# An antibody Fv against a DUF3572 domain-containing protein

The target was a DUF3572 domain-containing protein from Hyphomicrobiales: MPKDENSNMQAESIAISALAFIAGDAELLPRFLAITGIEAASIRQAAREPGFLAGVLDFLLAHEPSLMRFASETGTDPASVAEARRRLPNGDDRFEAST

The starting Fv, numbered sequentially along each chain, was: VH: EVQLVQSGAEVKKPGASVKVSCKASGYTIKFYLIHWVRQAPGQGLEWIGGINPHNGKTIYRRKFQGRVTMTADTSTSTVYMELSSLRSEDTAVYYCARMTLSGFAYWGQGTLVTVSS VL: DVQVTQSPSSLSASVGDRVTITCRSSQSVADEVGYNLLSWYLHKPGKAPQLLIYEASNRASGVPDRFSGSGSGTDFTLTISSLQPEDFATYYCMQYLQLPFTFGQGTKVEIK

Here is the predicted structure of the unmutated complex.
């Protein structure tokens, strides 16, 4: 398999770390739910949707203080978060048919 | 890059309806609310409401309840705002915007709706 | 609803002047952990609003450091330390602690 399989697994790992960071933060979690519209009871179902992990990274990337705190606490370089986002699919249903 | 691209200007008579579109790209569209904000001539900015594109749930400012309908079509990455029973005071530039932790960081270019007799 | 009032409604200033715009909310816009959910926007005719300041004092990405925000609870200030010709615009504050989101009435800044 090409090297980009390992990069995709790393991108998913970074996004899962970001989700754990948000979920463990008393301020960020309620704001994440409010901004994304995801109800707390629906998180597990939302997590199975295409594009969820990309959405988790979009949330941090749009807010520099949270991104920098995530980077500091996990040892993840902010540029690596941006790269991980670029490798994750948007979950757009229209693009599924053409690839 | 996040982009919100809106439909073109509209001219309407009082009592008619208008439907403005907002096409989103560059992010995970179904997992973020899209909000609508307007500015009438000589007036400030006014929040109208928002839509969850994933499940279609809406929140409307009370003064627009019953006249505004927001819908989403995730297959085209587009949300719509329809305002009915138009009055001259509904003349405004209408914006779609996406909320982040930083407030409204991303805006459409605006759509002028003119209501005149 | 949270009312948000700006002062002044308009002002005229010269390039290089320090400009101060105030914003007052009818109730606290601080969240449970103490973050003030108030933002400032620049708006020019024919263009979309531009986010300048969020959480009362944080500068948005790409915004020049002559723009600064301060305040807490109900009283907030946007300061432009050295006004530039491109700063001619209308400025709005907005509270986003609770629905409906509400804007101040705007402050028009004119360059002499």
């Amino acid at each position: 398999m090409p090297k980009d399989e390992n990069s995709n697994m790393q991108a998913e790992s970074i996004a899962i770390s970001a989700l754990a960071f948000i979920a463990g933060d008393a301020e960020l979690l309620p704001r994440f739910l409010a901004i994304t519209g995801i109800e707390a009871a629906s998180i597990r179902q939302a997590a199975r949707e295409p594009g969820f992990l990309a959405g988790v990274l979009d949330f941090l990337l749009a807010h520099e203080p949270s991104l920098m705190r995530f980077a500091s606490e996990t040892g993840t370089d902010p540029a690596s978060v941006a790269e991980a986002r670029r490798r994750l699919p948007n979950g757009d249903d229209r693009f599924e048919a053409s690839t | 890059e996040v982009q919100l691209v809106q439909s073109g200007a509209e001219v309407k008579k009082p009592g008619a309806s208008v439907k403005v579109s907002c096409k989103a790209s560059g992010y995970t569209i179904k997992f973020y609310l899209i909000h609508w904000v307007r500015q009438a001539p000589g007036q400030g900015l006014e929040w109208i409401g928002g839509i969850n594109p994933h499940n279609g749930k809406t929140i409307y400012r009370r003064k627009f309840q019953g006249r505004v309908t927001m819908t989403a079509d995730t297959s085209t990455s587009t949300v719509y705002m329809e305002l009915s029973s138009l009055r001259s005071e509904d003349t405004a530039v209408y914006y779609c915007a996406r909320m982040t932790l930083s407030g409204f960081a991303y805006w459409g270019q605006g759509t002028l709706v003119t209501v005149s007799s | 609803d949270v009312q948000v009032t700006q002062s002044p409604s308009s002002l005229s200033a010269s390039v290089g002047d320090r400009v101060t715009i105030t914003c007052r909310s009818s109730q606290s816009v601080a969240d449970e952990v103490g973050y003030n959910l108030l933002s400032w926007y620049l708006h020019k005719p024919g263009k979309a609003p531009q986010l300048l300041i969020y959480e009362a004092s944080n500068r948005a990405s790409g915004v020049p450091d002559r723009f600064s925000g301060s305040g807490s609870g109900t009283d907030f200030t946007l300061t432009i330390s050295s006004l530039q010709p491109e700063d001619f615009a209308t400025y709005y504050c907005m509270q986003y602690l609770q629905l409906p989101f509400t804007f101040g009435q705007g402050t028009k800044v004119e360059i002499k």

All structures and binding effects described here were predicted by computation, not measured.

## The VH loops and the target surface around Ile35 and Glu49

The first variant carried VH T28R in CDR-H1, where threonine had rested against target Gly51, Ala54, Gly55 and Asn90. In the model, the change made the Fv less sticky toward the target than the starting design, which remained the reference, the best design so far. The arginine could not be placed reliably; it may have been too long for this close approach to the target backbone.

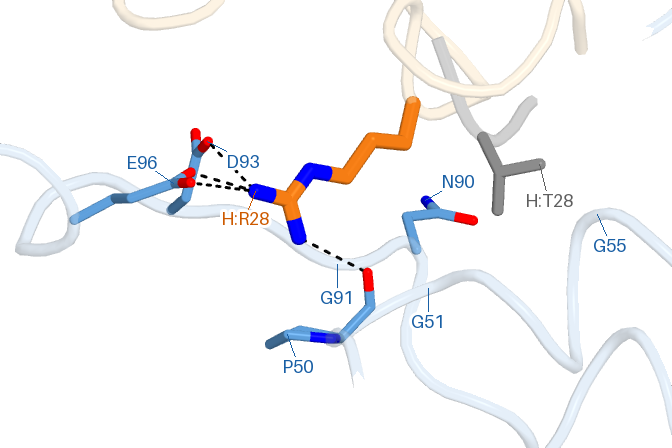
VH T28R is shown with the old side chain gray, the new one orange, and target residues including Gly51, Gly55 and Asn90 blue. Here and below, any dashes link polar atoms that lie close in one sampled model; the description keeps to bonds found in a majority of the models.

The next variant paired VH L33I with VH S102D. Leu33 had touched target Thr36 and shared a backbone hydrogen bond with Ile35, while Ser102 in CDR-H3 had bonded to the backbone of target Ala62. Under these changes, the predicted interface became far weaker. No dependable structure emerged, but aspartate normally cannot donate a hydrogen bond and may have suited that backbone poorly.

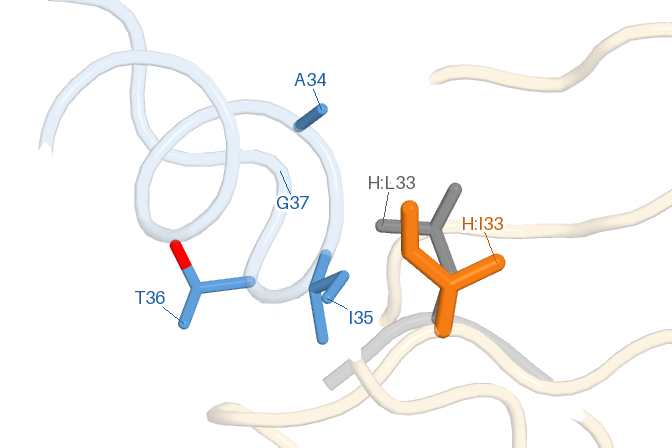
VH L33I is overlaid on the reference pose beside target Ile35, Thr36 and Gly37.

VH T28N, L33I and H54R revisited the CDR-H1 contacts near target Asn90 and Ile35, and replaced a CDR-H2 histidine that had only grazed target Glu49. Together they made predicted binding far stronger, and this variant became the reference. Asn28 hydrogen-bonded to the backbone of target Gly91, Ile33 kept leucine's contacts and added target Gly37, and Arg54 formed a salt bridge with target Glu49. That charge pair was a plausible contributor, although no change was isolated.

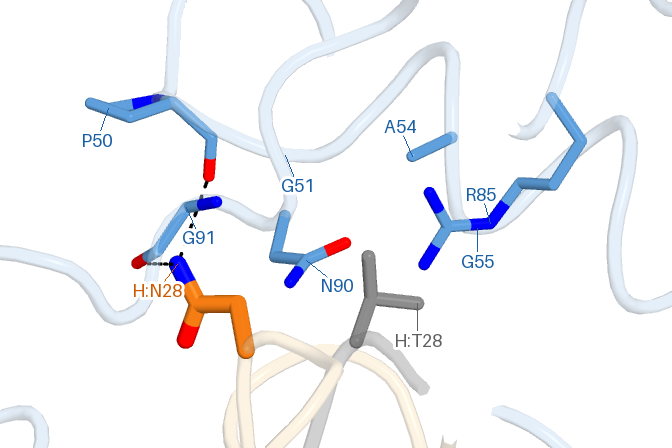
VH T28N is shown near target Gly51, Asn90 and Gly91.

VH R54H undid the change facing target Glu49, and VH T100V replaced a threonine lying against target Ala62. With both in place, the Fv was predicted to fall far short of the reference. Its pose was uncertain. Losing the salt bridge was a likely cost, since histidine is shorter and mostly uncharged, but the valine may also have mattered.

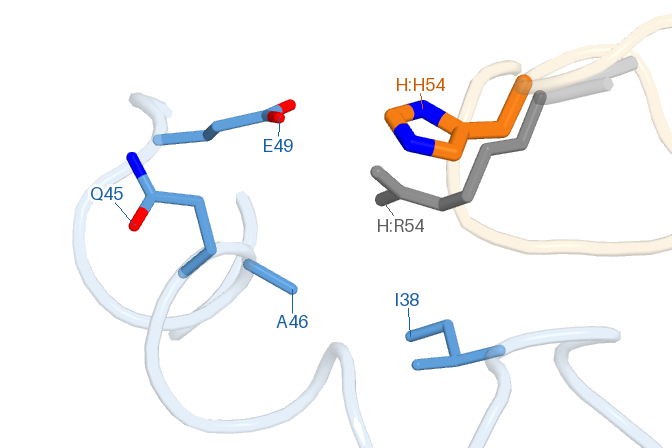
VH R54H is shown with target Ile38, Gln45, Ala46 and Glu49.

## The helical face around target Arg31, Phe59 and His63

VH Y32F came with VL E55D. Tyr32 had packed against target Ile35 and Thr36 and hydrogen-bonded to the backbone of Gly55 and Phe59. Glu55, in CDR-L2, had formed a salt bridge with target Arg31 and a hydrogen bond with His63. The prediction: a better binder, and the new reference. Phe32 nestled among target Ile35, Thr36, Gly55, Asp58 and Phe59, while Asp55 kept only the bond to target His63. A plain aromatic ring may have suited this largely nonpolar site by avoiding the cost of burying a hydroxyl, though either change could have supplied the gain.

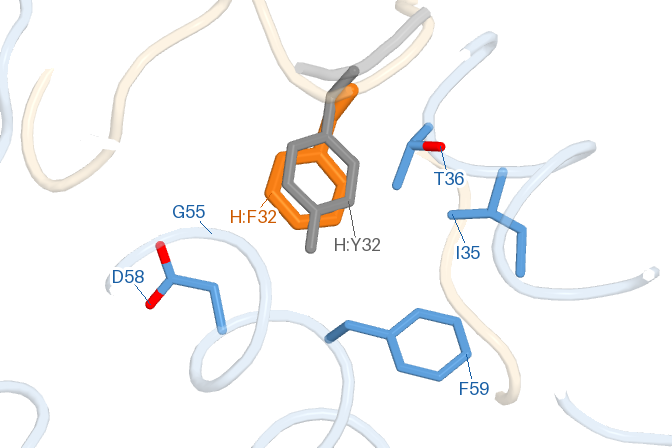
VH Y32F is shown among target Ile35, Thr36, Gly55, Asp58 and Phe59.

VH N52H, VH S102V and VL D55G each replaced a hydrogen-bonding residue, whose respective target partners were the Gly37 backbone, the Ala62 backbone and His63. The predicted outcome was a large loss of affinity. The new contacts could not be assigned, but disturbing polar anchors in separate loops at once was probably costly.

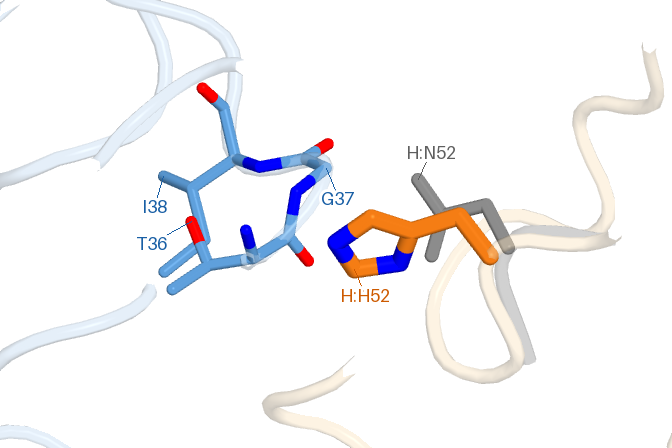
VH N52H is overlaid on the reference pose beside target Thr36, Gly37 and Ile38.

VH S102L and VL V33N altered the serine bonded to target Ala62 and a CDR-L1 valine resting on target Glu27. The pair rendered the modelled Fv far less sticky toward the target. No trustworthy pose was obtained, so crowding by the bulkier leucine was only a possible explanation.

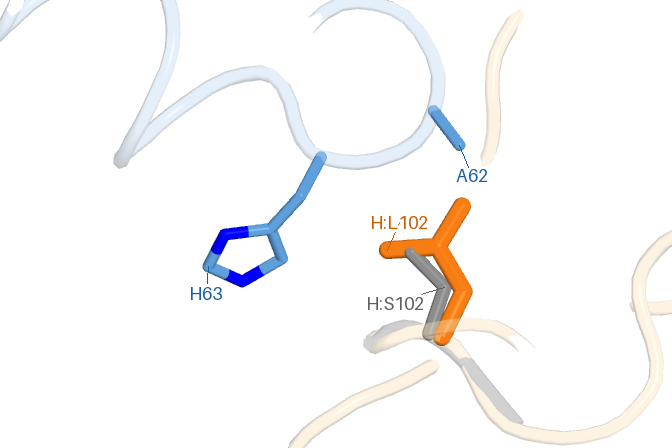
VH S102L is shown next to target Ala62 and His63.

Another variant combined VH F31T, R54K and L101D. Phe31 had covered target Gly51 and Phe52, Arg54 had reached target Ala46 and Glu49, and Leu101 had sat among target Arg31, Ile35, Phe59 and His63. Under these changes, the computed interface weakened greatly, and its geometry was unresolved. Burying a carboxylate among nonpolar side chains was one likely penalty, and giving up the aromatic ring another.

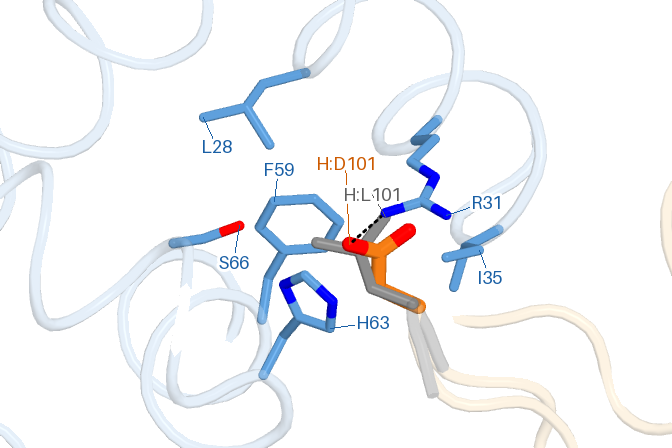
VH L101D is shown among target Arg31, Ile35, Phe59 and His63.

VH L101N changed the same leucine, alongside VL L37F and D55E, where the old residues had contacted target Arg31 and His63, respectively. The combination made predicted binding essentially no different and was not kept. Asn101 hydrogen-bonded to target Arg31 while still touching Ile35, Phe59 and His63. In VL, Phe37 lay against target Arg31 and Glu55 regained its salt bridge to it. These polar contacts may have offset the loss of leucine's hydrophobic surface.

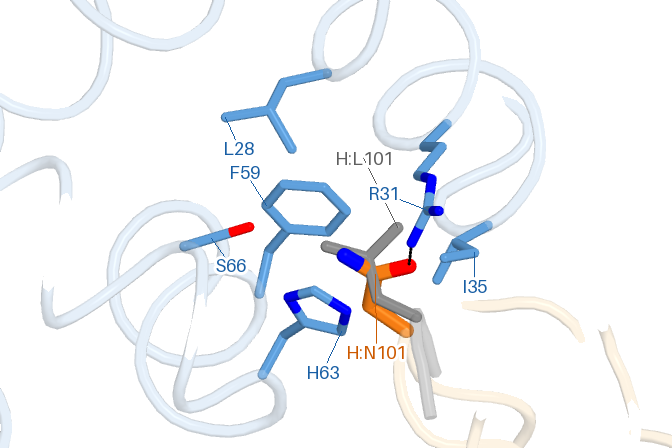
VH L101N is shown with target Arg31, Ile35, Phe59 and His63.

## The edges near target Glu27 and Asn90

VL V33R alone replaced the valine against target Glu27. With arginine in place, the Fv was predicted to roughly match the reference, which was retained. Arg33 formed salt bridges with target Asp25 and Glu27 but also approached target Arg69. Repulsion there, along with the cost of drawing charges out of water, may have cancelled the benefit.

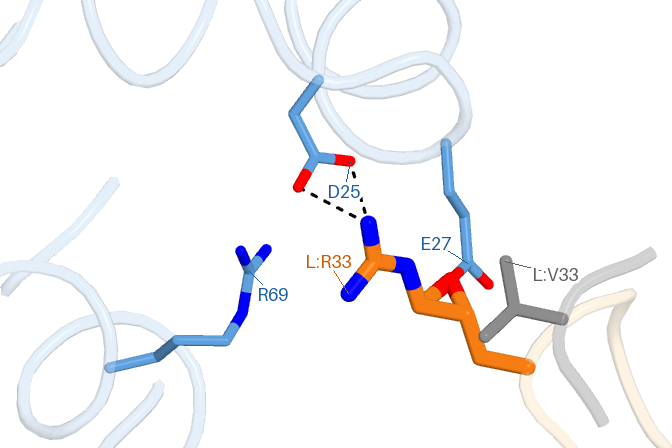
VL V33R is shown with target Asp25, Glu27 and Arg69.

VH N28T and S102A replaced side chains bonded to the target backbone, the former at Asn90 and Gly91, the latter at Ala62. The prediction: no real change in binding, so the reference stood. Thr28 packed against target Ala54, Gly55 and Asn90 and hydrogen-bonded to Asp58, while Ala102 merely brushed target His63. The original hydrogen bonds therefore seemed dispensable, or at least replaceable.

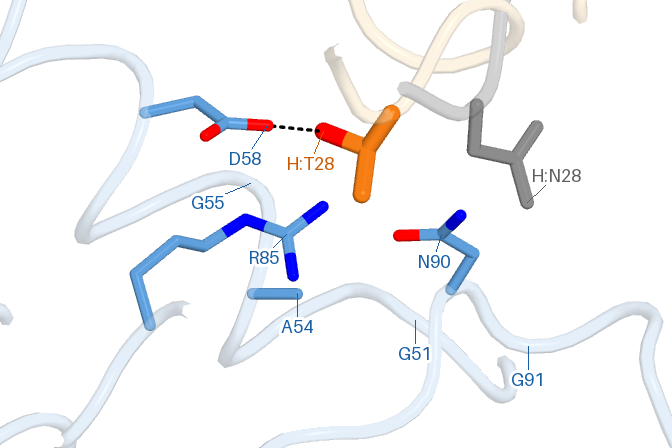
VH N28T is shown near target Ala54, Gly55, Asp58 and Asn90.

VH R54N, VH L101I and VL V33I changed the partner of target Glu49, the leucine beside target Phe59 and the valine on target Glu27. The computed outcome was a steep drop in affinity. The pose shifted: Asn54 held no lasting contact, Ile101 touched only target Ile35 and Phe59, and VH Lys57 lost its salt bridge to target Glu39. VL Ile33 still met target Glu27, so the VH changes seemed the likelier cause.

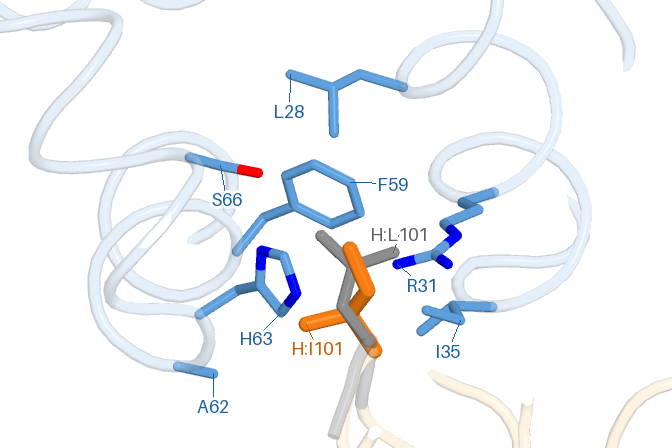
VH L101I is shown among target Arg31, Ile35, Phe59 and His63.

VL D31T replaced a CDR-L1 aspartate that had sat close to target Glu27. This change made predicted binding stronger and was carried into the reference. Thr31 packed against target Glu27 and hydrogen-bonded to it. The likely reason for the gain was that a neutral hydroxyl donor had turned repulsion between carboxylates into attraction.

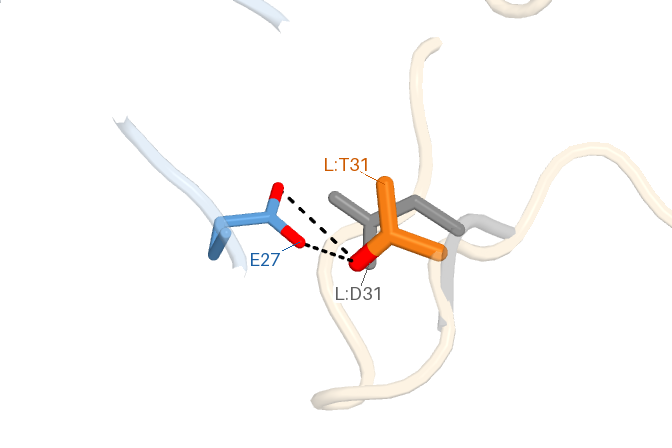
VL D31T is shown beside target Glu27.

## CDR-H1 and its neighbouring loops

VH N28D, VH F32L and VL L37V came together. Asn28 had bonded to the backbone of target Asn90, Phe32 had filled the site between target Ile35 and Phe59, and Leu37 had leaned on target Arg31. With these changes, the modelled Fv greatly underperformed the reference. Asp28 lay near the like charge of target Glu49, Leu32 and Val37 made little or no contact, and VH Ile33 lost its backbone bond to target Ile35. Underfilling and repulsion probably both contributed.

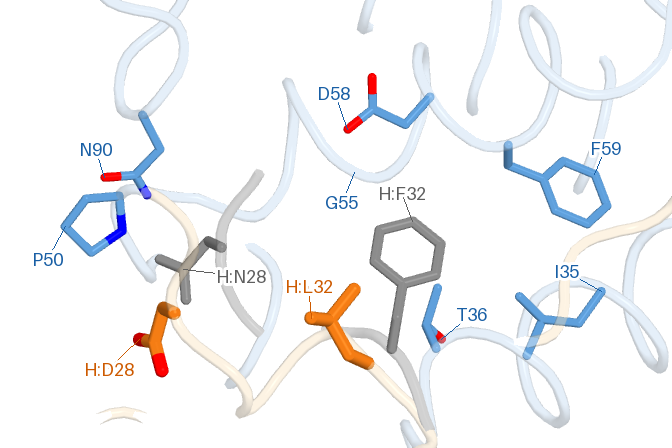
VH F32L and N28D are shown with target Ile35, Thr36, Phe59 and Asn90.

VH Y27F, I33G and L101H followed. Tyr27 had skimmed target Asp58, Arg85, Asn90 and Asp92, Ile33 had held target Ile35 through Gly37, and Leu101 touched target Leu28 in this reference as well as its earlier partners. In the model, the Fv became much less sticky toward the target. Phe27 stayed peripheral, and His101 bonded to target Arg31 but lost Leu28 and Ile35. Gly33 scarcely reached target Ile35, and VH Asn52 lost its bond to target Gly37, suggesting that flexible glycine had loosened the grip on this stretch.

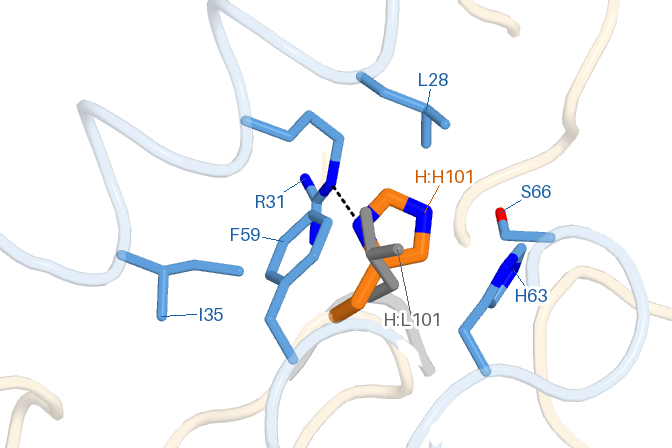
VH L101H is shown among target Leu28, Arg31, Ile35, Phe59 and His63.

VH G26P, Y27M and S102G altered residues in faint contact with target Arg85 and Asn90, plus the serine bonded to target Ala62. Under these changes, the interface was predicted to become far weaker. Pro26 and Met27 packed against target Asn90, and Gly102 only grazed target His63. Meanwhile VH Asn28 lost its hydrogen bond, and VH Phe32 slipped off target Ile35 and Thr36. A reshaped CDR-H1 may have traded central packing for peripheral contact.

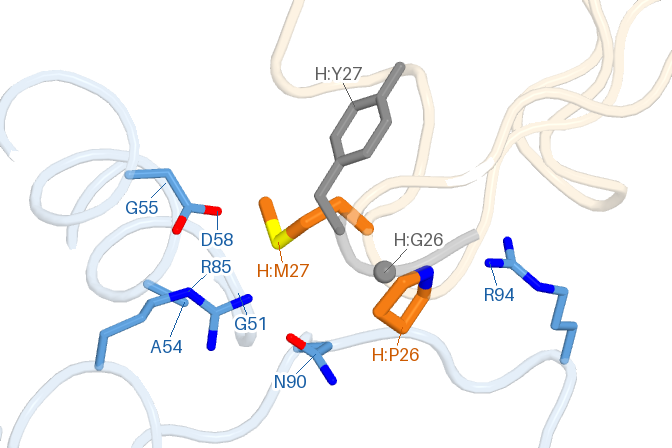
VH Y27M and G26P are shown near target Asp58, Arg85 and Asn90.

VH R54F, VH L101Q and VL V33R again changed the residues facing target Glu49, Phe59 and Glu27, respectively. They made predicted binding weaker. Phe54 rested on target Gln45 and Ala46, Gln101 bonded to the backbone of target Phe59 but left Leu28 and Arg31, and Arg33 paired with target Asp25 while nearing Arg69. Because VL V33R alone had been neutral, the lost bridge to target Glu49 and the reduced CDR-H3 packing were the likelier costs.

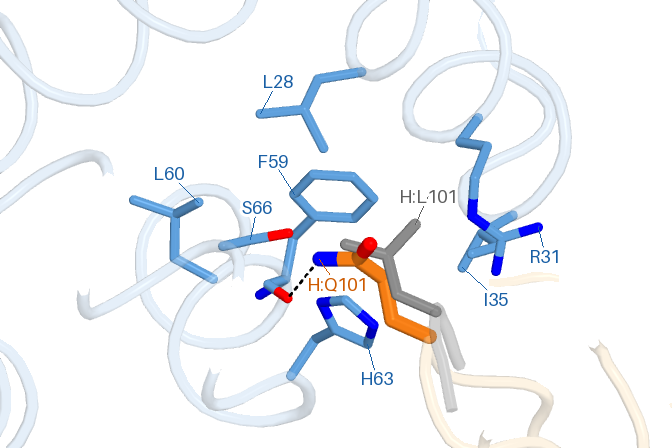
VH L101Q is shown with target Leu28, Arg31, Ile35, Phe59 and His63.

VH K30Y, VH S102A and VL V33L replaced a lysine salt-bridged to target Glu49, the serine at target Ala62 and the valine at target Glu27. The prediction: about the same binding, leaving the reference unchanged. Tyr30 lay against target Glu49, Ala102 made only glancing contact, and Leu33 stayed on target Glu27. The lysine may have been expendable because VH Arg54 still paired with the same glutamate.

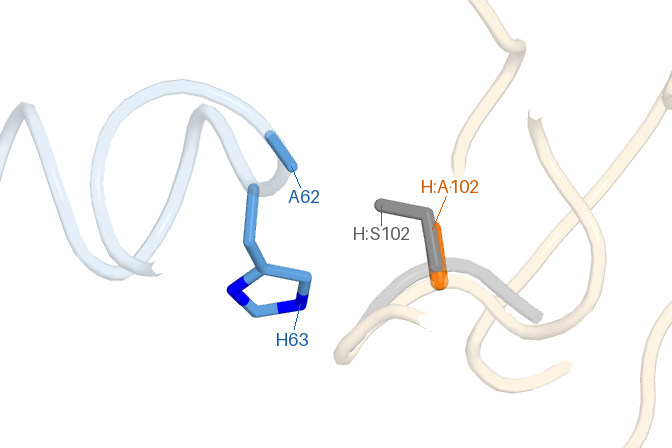
VH S102A is shown beside target Ala62 and His63.

## The whole interface

The best design carried VH T28N, Y32F, L33I and H54R with VL D31T and E55D, and was predicted to bind far better than the start, through a confidently modelled interface: VH: EVQLVQSGAEVKKPGASVKVSCKASGYNIKFFIIHWVRQAPGQGLEWIGGINPRNGKTIYRRKFQGRVTMTADTSTSTVYMELSSLRSEDTAVYYCARMTLSGFAYWGQGTLVTVSS VL: DVQVTQSPSSLSASVGDRVTITCRSSQSVATEVGYNLLSWYLHKPGKAPQLLIYDASNRASGVPDRFSGSGSGTDFTLTISSLQPEDFATYYCMQYLQLPFTFGQGTKVEIK

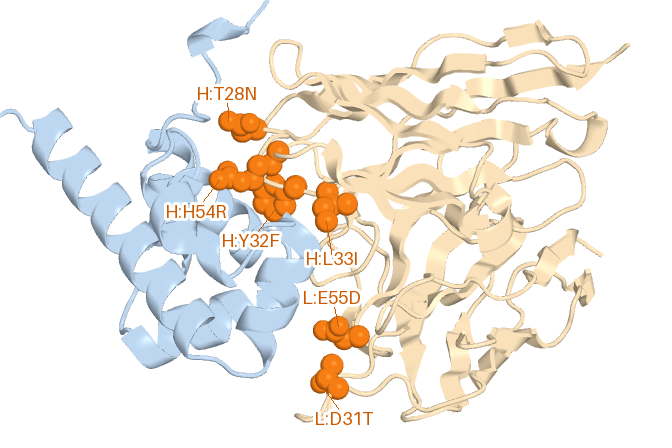
The final complex is shown with the target pale blue, the Fv pale orange and the side chains that differ from the start as orange spheres.

The predictions favored a hydrophobic centre: an aromatic ring at VH 32 between target Ile35 and Phe59, isoleucine at VH 33 with its backbone bonded to target Ile35, and phenylalanine at VH 31 over target Gly51 and Phe52. Leucine suited VH 101, although one combination with asparagine matched it. Since most changes came in groups, these preferences remained inferences.

Around that centre, they favored arginine at VH 54 facing target Glu49, and neutral threonine at VL 31 facing target Glu27, the only gain traced to a single change. The best design also kept VH Asn52, VH Lys57 and VL Asp55 as polar partners for target Gly37, Glu39 and His63. VH 102 accepted serine or alanine, VH 28 asparagine or threonine, and VH 30 and VL 33 allowed some variety.

The predictions disfavored variants that put an acid beside target Glu27 or Glu49, charged VH 28 or 101, markedly shrank VH 32 or 33, replaced VH Arg54, or gave VH 102 glycine or anything larger than serine. Extra contacts at the rim did not appear to repay lost packing at the centre.